# Swaps in a minibinder against coagulation factor XIII B chain-like protein

The target is coagulation factor XIII B chain-like protein from Colubroidea.

Target sequence, possibly only part of the protein: MKSWLPLVAAVLLWPGSSSQNACEEPEDIDFGEIVSIEKAKYLENDRVQYSCNPAYVLEGSEWIQCKGQKWTPHPPKCLAPCSITRQQLATKKLFVFGSQRKARLIQSNHNVQFQCNEGYVLVAPSVRKCFDGYMDFPLCISERGKNCSGPPRIENGDIISLSEKLYRSGSSVEFRCQTYYAMEGQNRSFCDNGTWTKVP

Starting binder sequence: MSREALREIFVRAPGVSKEDKVFFFMLVVAFEYKMKGKTLTEETKKQLDKEFKEEAKYFKKKLGLSDEEIEEIRKDFMDELKYVFQ

Every structure and binding outcome here is a computational prediction rather than a measurement.

## Design 1: tyrosine 83 to histidine

The thing to know about swapping the binder's tyrosine 83 to histidine is that it leaves predicted binding about the same. Tyr83, on helix 4, rests against target Arg104. His83 keeps that contact and adds a hydrogen bond, but binder Asp76 loses its salt bridge to target Lys102. The gain and loss may cancel. The starting binder remains the reference, the best design so far.

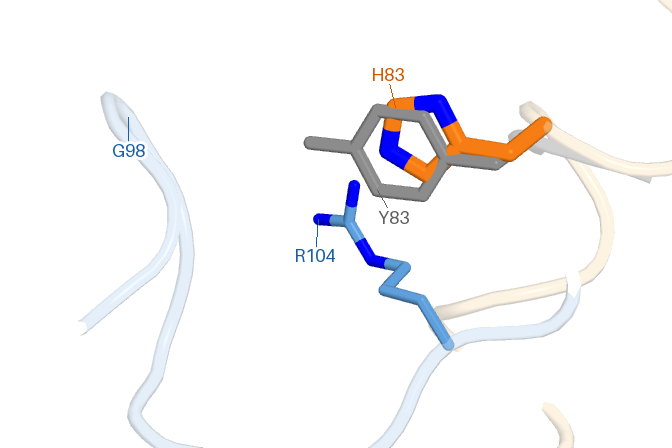
Tyrosine 83 to histidine, with the old side chain gray, the new one orange, and target Gly98 and Arg104 blue. In every panel, a dashed line is a polar contact in that particular model; the text follows the consensus of the predictions, so the two can differ.

## Design 2: aspartate 20 to glutamate

Swap: aspartate 20 to glutamate; predicted affinity: flat. Asp20, on helix 2, lies against target Arg86, forming a salt bridge and a hydrogen bond to its backbone. The longer Glu20 keeps the backbone bond but trades the rest for packing against target Thr85 and Ala103. Binder Phe24 also loses touch with target Arg104. The exchange appears even, and the reference stands.

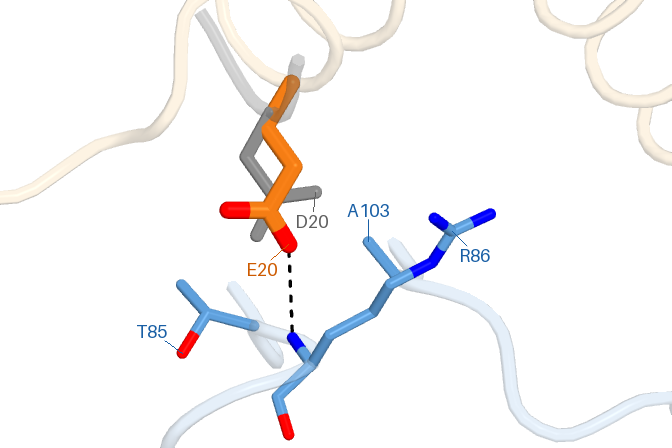
Aspartate 20 to glutamate, with target Thr85, Arg86 and Ala103.

## Design 3: aspartate 20 to serine, phenylalanine 23 to tryptophan

In terms of predicted binding, aspartate 20 to serine with phenylalanine 23 to tryptophan makes the binder far inferior to the reference. Asp20 holds target Arg86 and Phe23 meets target Ala103 beforehand, but the variant cannot be placed reliably. Serine lacks the charge, and tryptophan may be too bulky. Either could be responsible, and neither is kept.

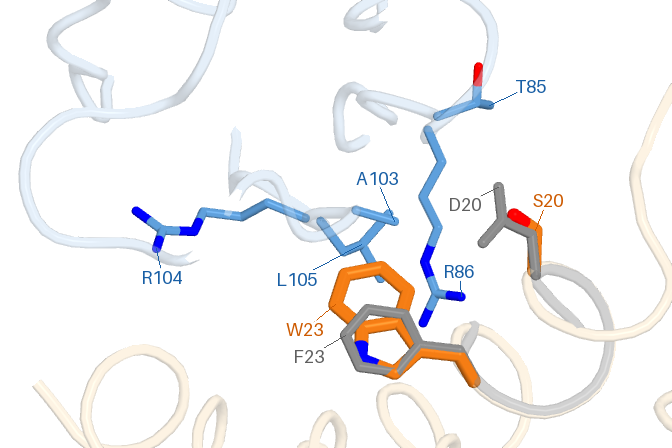
Aspartate 20 to serine and phenylalanine 23 to tryptophan, overlaid on the reference pose with target Thr85, Arg86, Ala103, Arg104 and Leu105.

## Design 4: phenylalanine 31 to leucine, glutamate 80 to aspartate

The main point about phenylalanine 31 to leucine with glutamate 80 to aspartate is that the pair greatly weakens the predicted interaction. In the reference, Phe31 spreads over target Pro54, Ala55, Leu105 and Gln107, while Glu80 packs and pairs its charge with target Arg104. No dependable binding arrangement emerges for the variant. One or both smaller side chains may fall short of their partners, and both swaps are dropped.

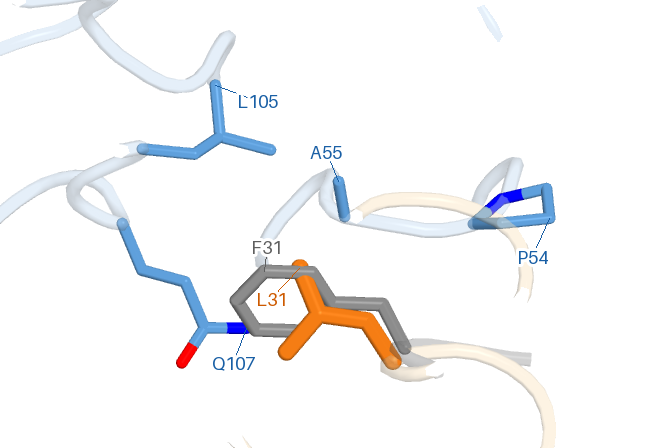
Phenylalanine 31 to leucine, with target Pro54, Ala55, Leu105 and Gln107.

## Design 5: phenylalanine 23 to leucine

Swap: phenylalanine 23 to leucine; predicted affinity: up. Both side chains sit against target Ala103 from helix 2, and the only contact change is that binder Glu80 stops packing against target Arg104. That does not explain the gain, though leucine may fit beside the small alanine more easily than a rigid ring. This design becomes the reference.

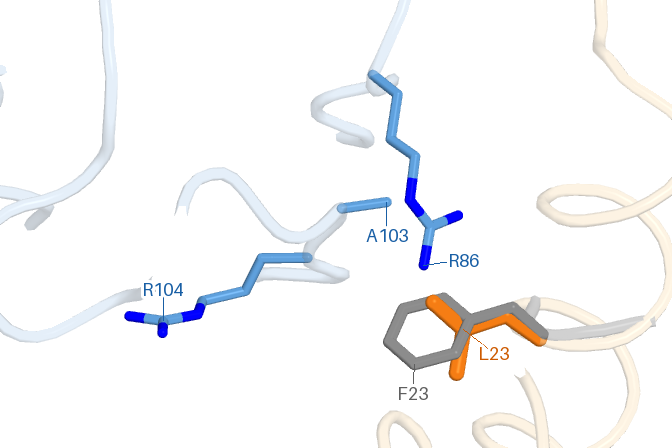
Phenylalanine 23 to leucine, with target Arg86, Ala103 and Arg104.

## Design 6: aspartate 79 to glutamine, tyrosine 83 to phenylalanine

For binding the target, aspartate 79 to glutamine with tyrosine 83 to phenylalanine is predicted to be inferior to the reference. On helix 4, the Asp79 salt bridge to target Lys102 gives way to a hydrogen bond from neutral Gln79. Phe83 still leans on target Arg104 but lacks the tyrosine hydroxyl. The lost charge is a plausible cause, although neither swap is tested alone. Both are discarded.

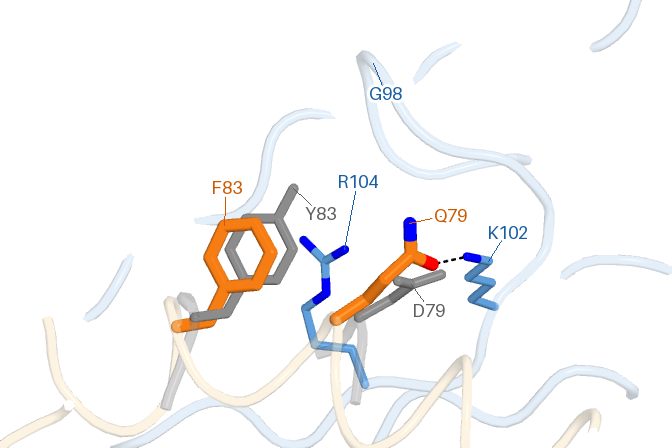
Aspartate 79 to glutamine and tyrosine 83 to phenylalanine, with target Gly98, Lys102 and Arg104.

## Design 7: tyrosine 83 to histidine

The finding for tyrosine 83 to histidine, now alongside binder Leu23, is that the modelled interaction hardly changes. His83 lies against target Arg104 as Tyr83 does, this time without a hydrogen bond. Either flat ring seems an adequate partner for the arginine. The reference keeps Tyr83.

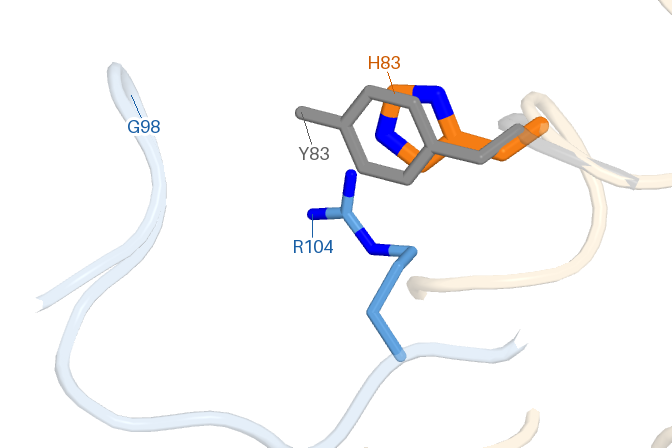
Tyrosine 83 to histidine, with target Gly98 and Arg104.

## Design 8: aspartate 20 to glutamate, valine 28 to alanine

Swaps: aspartate 20 to glutamate and valine 28 to alanine; predicted affinity: up. Glu20 again keeps the bond to the backbone of target Arg86, giving up the salt bridge and packing there to meet target Thr85 and Ala103. Position 28, also on helix 2, only grazes target Pro54 and Leu105 before and after.

Contacts shift elsewhere. Binder Met1 gains a backbone hydrogen bond to target Glu33 and packs against target Asn53. Binder Leu6 reaches target Pro54 as binder Phe31 and Met35 leave it, and binder Leu23 eases away from target Ala103. Since Glu20 alone is neutral in design 2, the smaller Ala28 may let the binder resettle, but Glu20 could also act differently beside Leu23. Both swaps enter the reference.

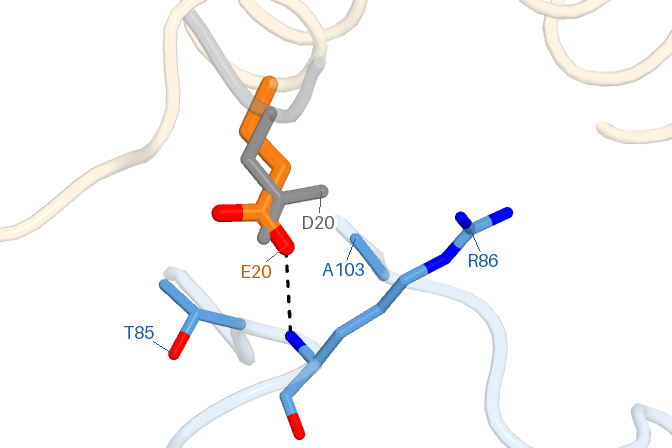
Aspartate 20 to glutamate, with target Thr85, Arg86 and Ala103.

## Design 9: leucine 6 to methionine

In terms of computed binding, leucine 6 to methionine puts the binder below the reference. Both residues reach from helix 1 to target Pro54, so the contacts offer no clear cause. Branched leucine may cover the proline ring more snugly than flexible methionine. Leu6 stays.

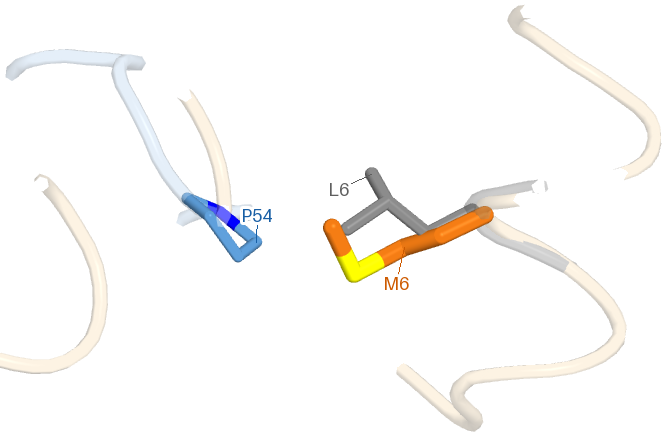
Leucine 6 to methionine, with target Pro54.

## Design 10: lysine 34 to phenylalanine, aspartate 76 to glutamate

The thing to note about lysine 34 to phenylalanine with aspartate 76 to glutamate is that together they sharply weaken predicted binding. In the reference, Lys34 on helix 2 only brushes target Gln107, while Asp76 on helix 4 forms salt bridges with target Arg86 and Lys102. The variant's placement is too uncertain to interpret. A longer acid might misalign those bridges, or the new ring might disturb the interface edge. Neither swap is retained.

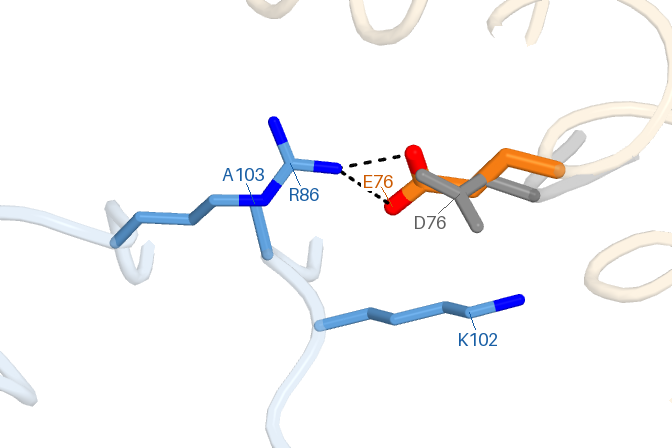
Aspartate 76 to glutamate, with target Arg86, Lys102 and Ala103.

## Design 11: glutamate 32 to valine

Swap: glutamate 32 to valine; predicted affinity: down. Glu32 and Val32 both touch target Pro54, leaving the loss unexplained by contacts. Valine branches close to the backbone and is less comfortable in helices, which could unsettle helix 2. The reference keeps Glu32.

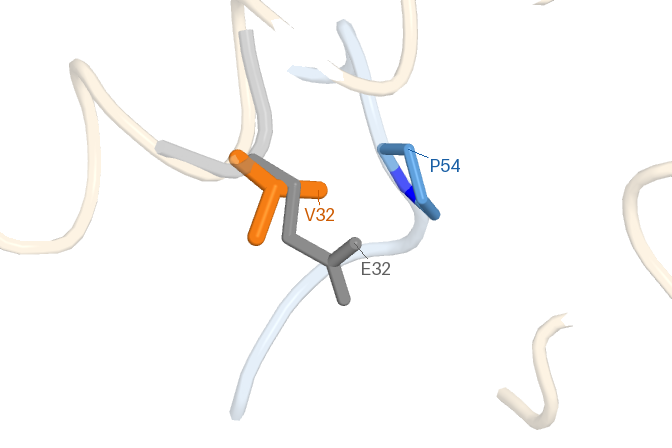
Glutamate 32 to valine, with target Pro54.

## Design 12: leucine 23 to phenylalanine

As a binder, the design with leucine 23 to phenylalanine is expected to be inferior to the reference. Leu23 now only skims target Ala103. Phe23 restores fuller contact, but neighbouring binder Phe24 loses its packing against target Arg104. The ring may gain its contact at its neighbour's expense. The result agrees with design 5, and Leu23 stays.

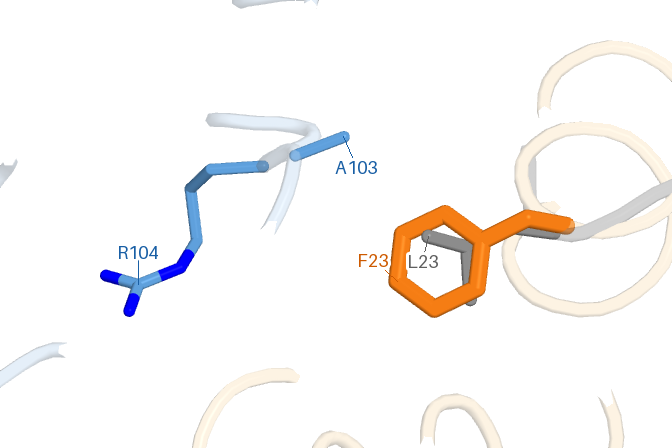
Leucine 23 to phenylalanine, with target Ala103 and Arg104.

## Design 13: leucine 27 to threonine

The main point about leucine 27 to threonine is that it strengthens the predicted interaction. Thr27, on helix 2, preserves the contact with target Leu105, and binder Leu23 settles back against target Ala103. Threonine still offers a methyl group for packing, and its smaller size may let the helix sit closer. This design becomes the reference.

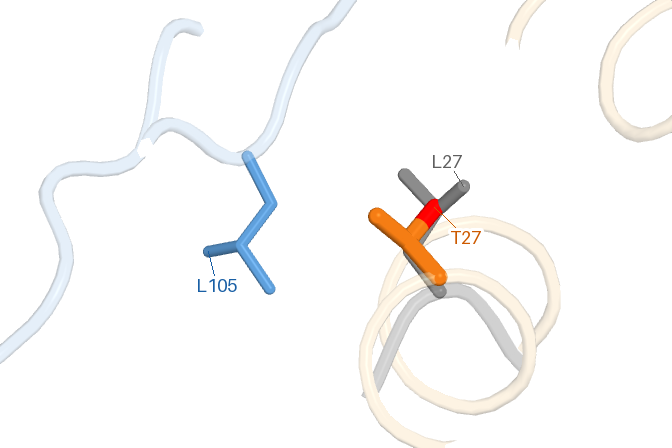
Leucine 27 to threonine, with target Leu105.

## Design 14: leucine 23 to alanine, methionine 35 to leucine

Swaps: leucine 23 to alanine and methionine 35 to leucine; predicted affinity: down. In the reference, Leu23 meets target Ala103 and Met35 lightly touches target Ser51 and Cys52. Neither replacement holds a consistent contact, and binder Asp79 loses its salt bridge to target Lys102. Alanine may be too short, but the effects of the two helix 2 swaps cannot be separated. Both are dropped.

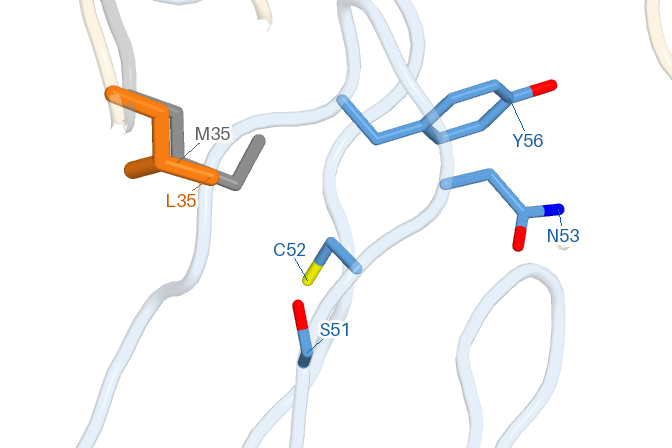
Methionine 35 to leucine, with target Ser51, Cys52, Asn53 and Tyr56.

## Design 15: phenylalanine 25 to tyrosine, tyrosine 83 to histidine

In terms of modelled binding, phenylalanine 25 to tyrosine with tyrosine 83 to histidine is on par with the reference. Position 25, on helix 2, has no lasting target contact with either ring. His83 retains the packing against target Arg104 and adds a hydrogen bond, with no evident benefit. The reference is unchanged.

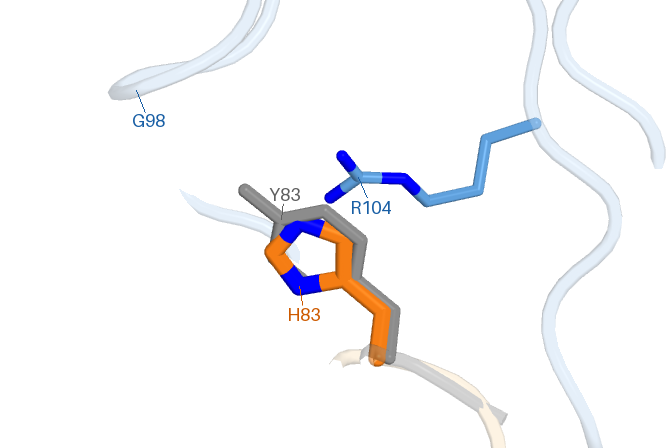
Tyrosine 83 to histidine, with target Gly98 and Arg104.

## Design 16: tyrosine 83 to histidine

The finding for tyrosine 83 to histidine on its own is that predicted binding stays about level. His83 again adds a hydrogen bond to the existing contact with target Arg104. Such a bond may merely replace one with water. The result also suggests that Tyr25 has little effect in design 15. Tyr83 stays.

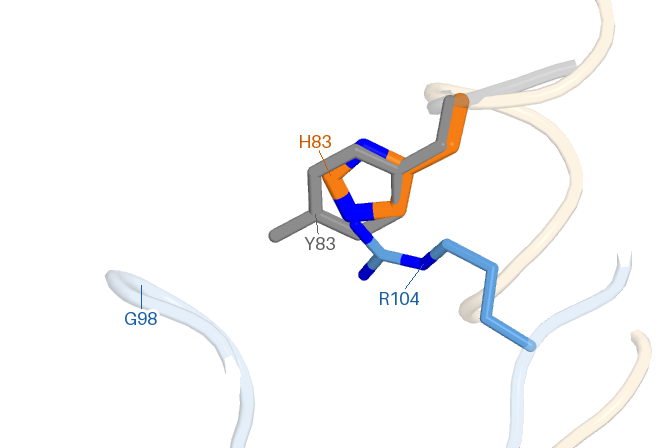
Tyrosine 83 to histidine, beside target Gly98 and Arg104.

## Design 17: valine 11 to leucine

Swap: valine 11 to leucine; predicted affinity: flat. Neither residue at this helix 1 position engages the target consistently. The binder appears to absorb the extra carbon without consequence for the interface, and the swap is not carried forward.

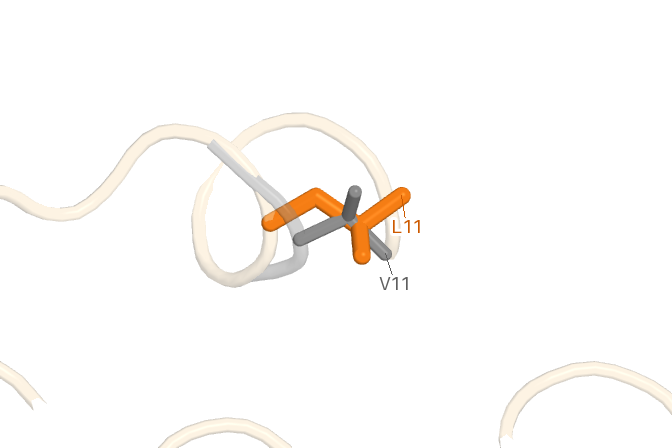
Valine 11 to leucine, with no target residue near enough to draw.

## Design 18: lysine 50 to glutamate

For binding the target, lysine 50 to glutamate is predicted to leave the binder on par with the reference. The swap reverses a charge on helix 3, where neither side chain has a regular target partner. The added acid is probably too far from the target's basic residues to matter. Lys50 stays.

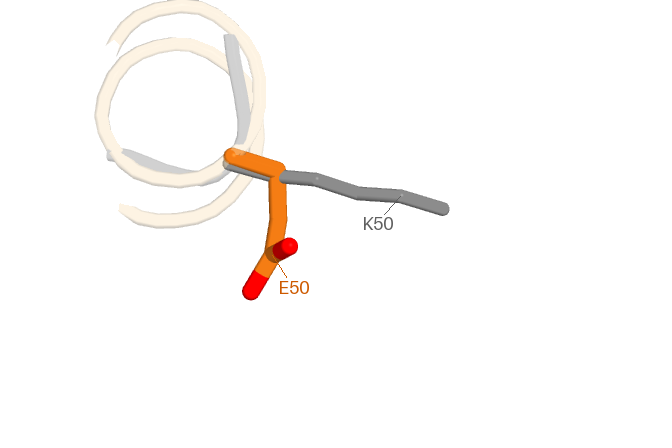
Lysine 50 to glutamate, with no target residue near enough to draw.

## The final reference

Design 13 is the best overall, with a confidently modelled interface and predicted binding far better than the start. It carries aspartate 20 to glutamate, phenylalanine 23 to leucine, leucine 27 to threonine and valine 28 to alanine.

Final binder sequence: MSREALREIFVRAPGVSKEEKVLFFMTAVAFEYKMKGKTLTEETKKQLDKEFKEEAKYFKKKLGLSDEEIEEIRKDFMDELKYVFQ

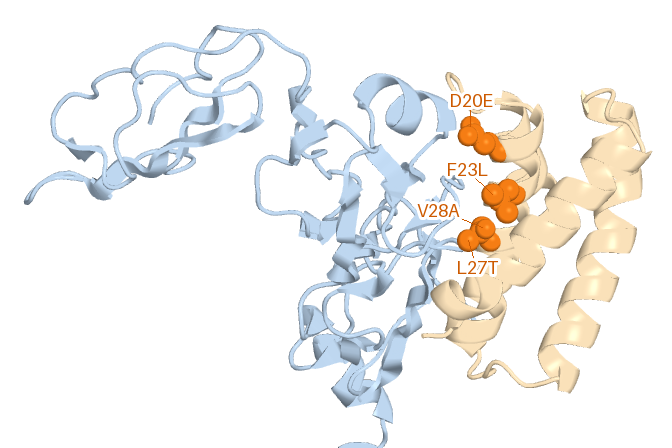
The whole final complex, with the target pale blue, the binder pale orange, and side chains that differ from the start as orange spheres.

## What this target wants from a binder

The predictions favor acids on helix 4 facing the target's basic patch. Binder Asp76 pairs with target Arg86 and Lys102, binder Asp79 with target Lys102, and binder Glu80 with target Arg104. A ring at binder position 83 also covers target Arg104, with tyrosine and histidine about equally suitable.

On helix 2, they favor moderate size: Leu23 against target Ala103 and Thr27 against target Leu105. Glu20, bonded to the backbone of target Arg86, is favored in combination with a small Ala28. Aromatic packing comes from binder Phe24, never varied here, against target Ser83, Ala103, Arg104 and Leu105, and from binder Phe31 against target Ala55 and Gln107. Binder Met1, Leu6 and Glu32 gather around target Pro54.

The predictions argue directly against phenylalanine at binder position 23, methionine at 6 and valine at 32. With less certainty, because the swaps come in pairs, they discourage tryptophan or alanine at 23, serine at 20, leucine at 31, phenylalanine at 34, and resizing or neutralizing the helix 4 acids. Overall, they favor preserving the helix 4 charge pairs and tuning side-chain size along helix 2 over adding bulk.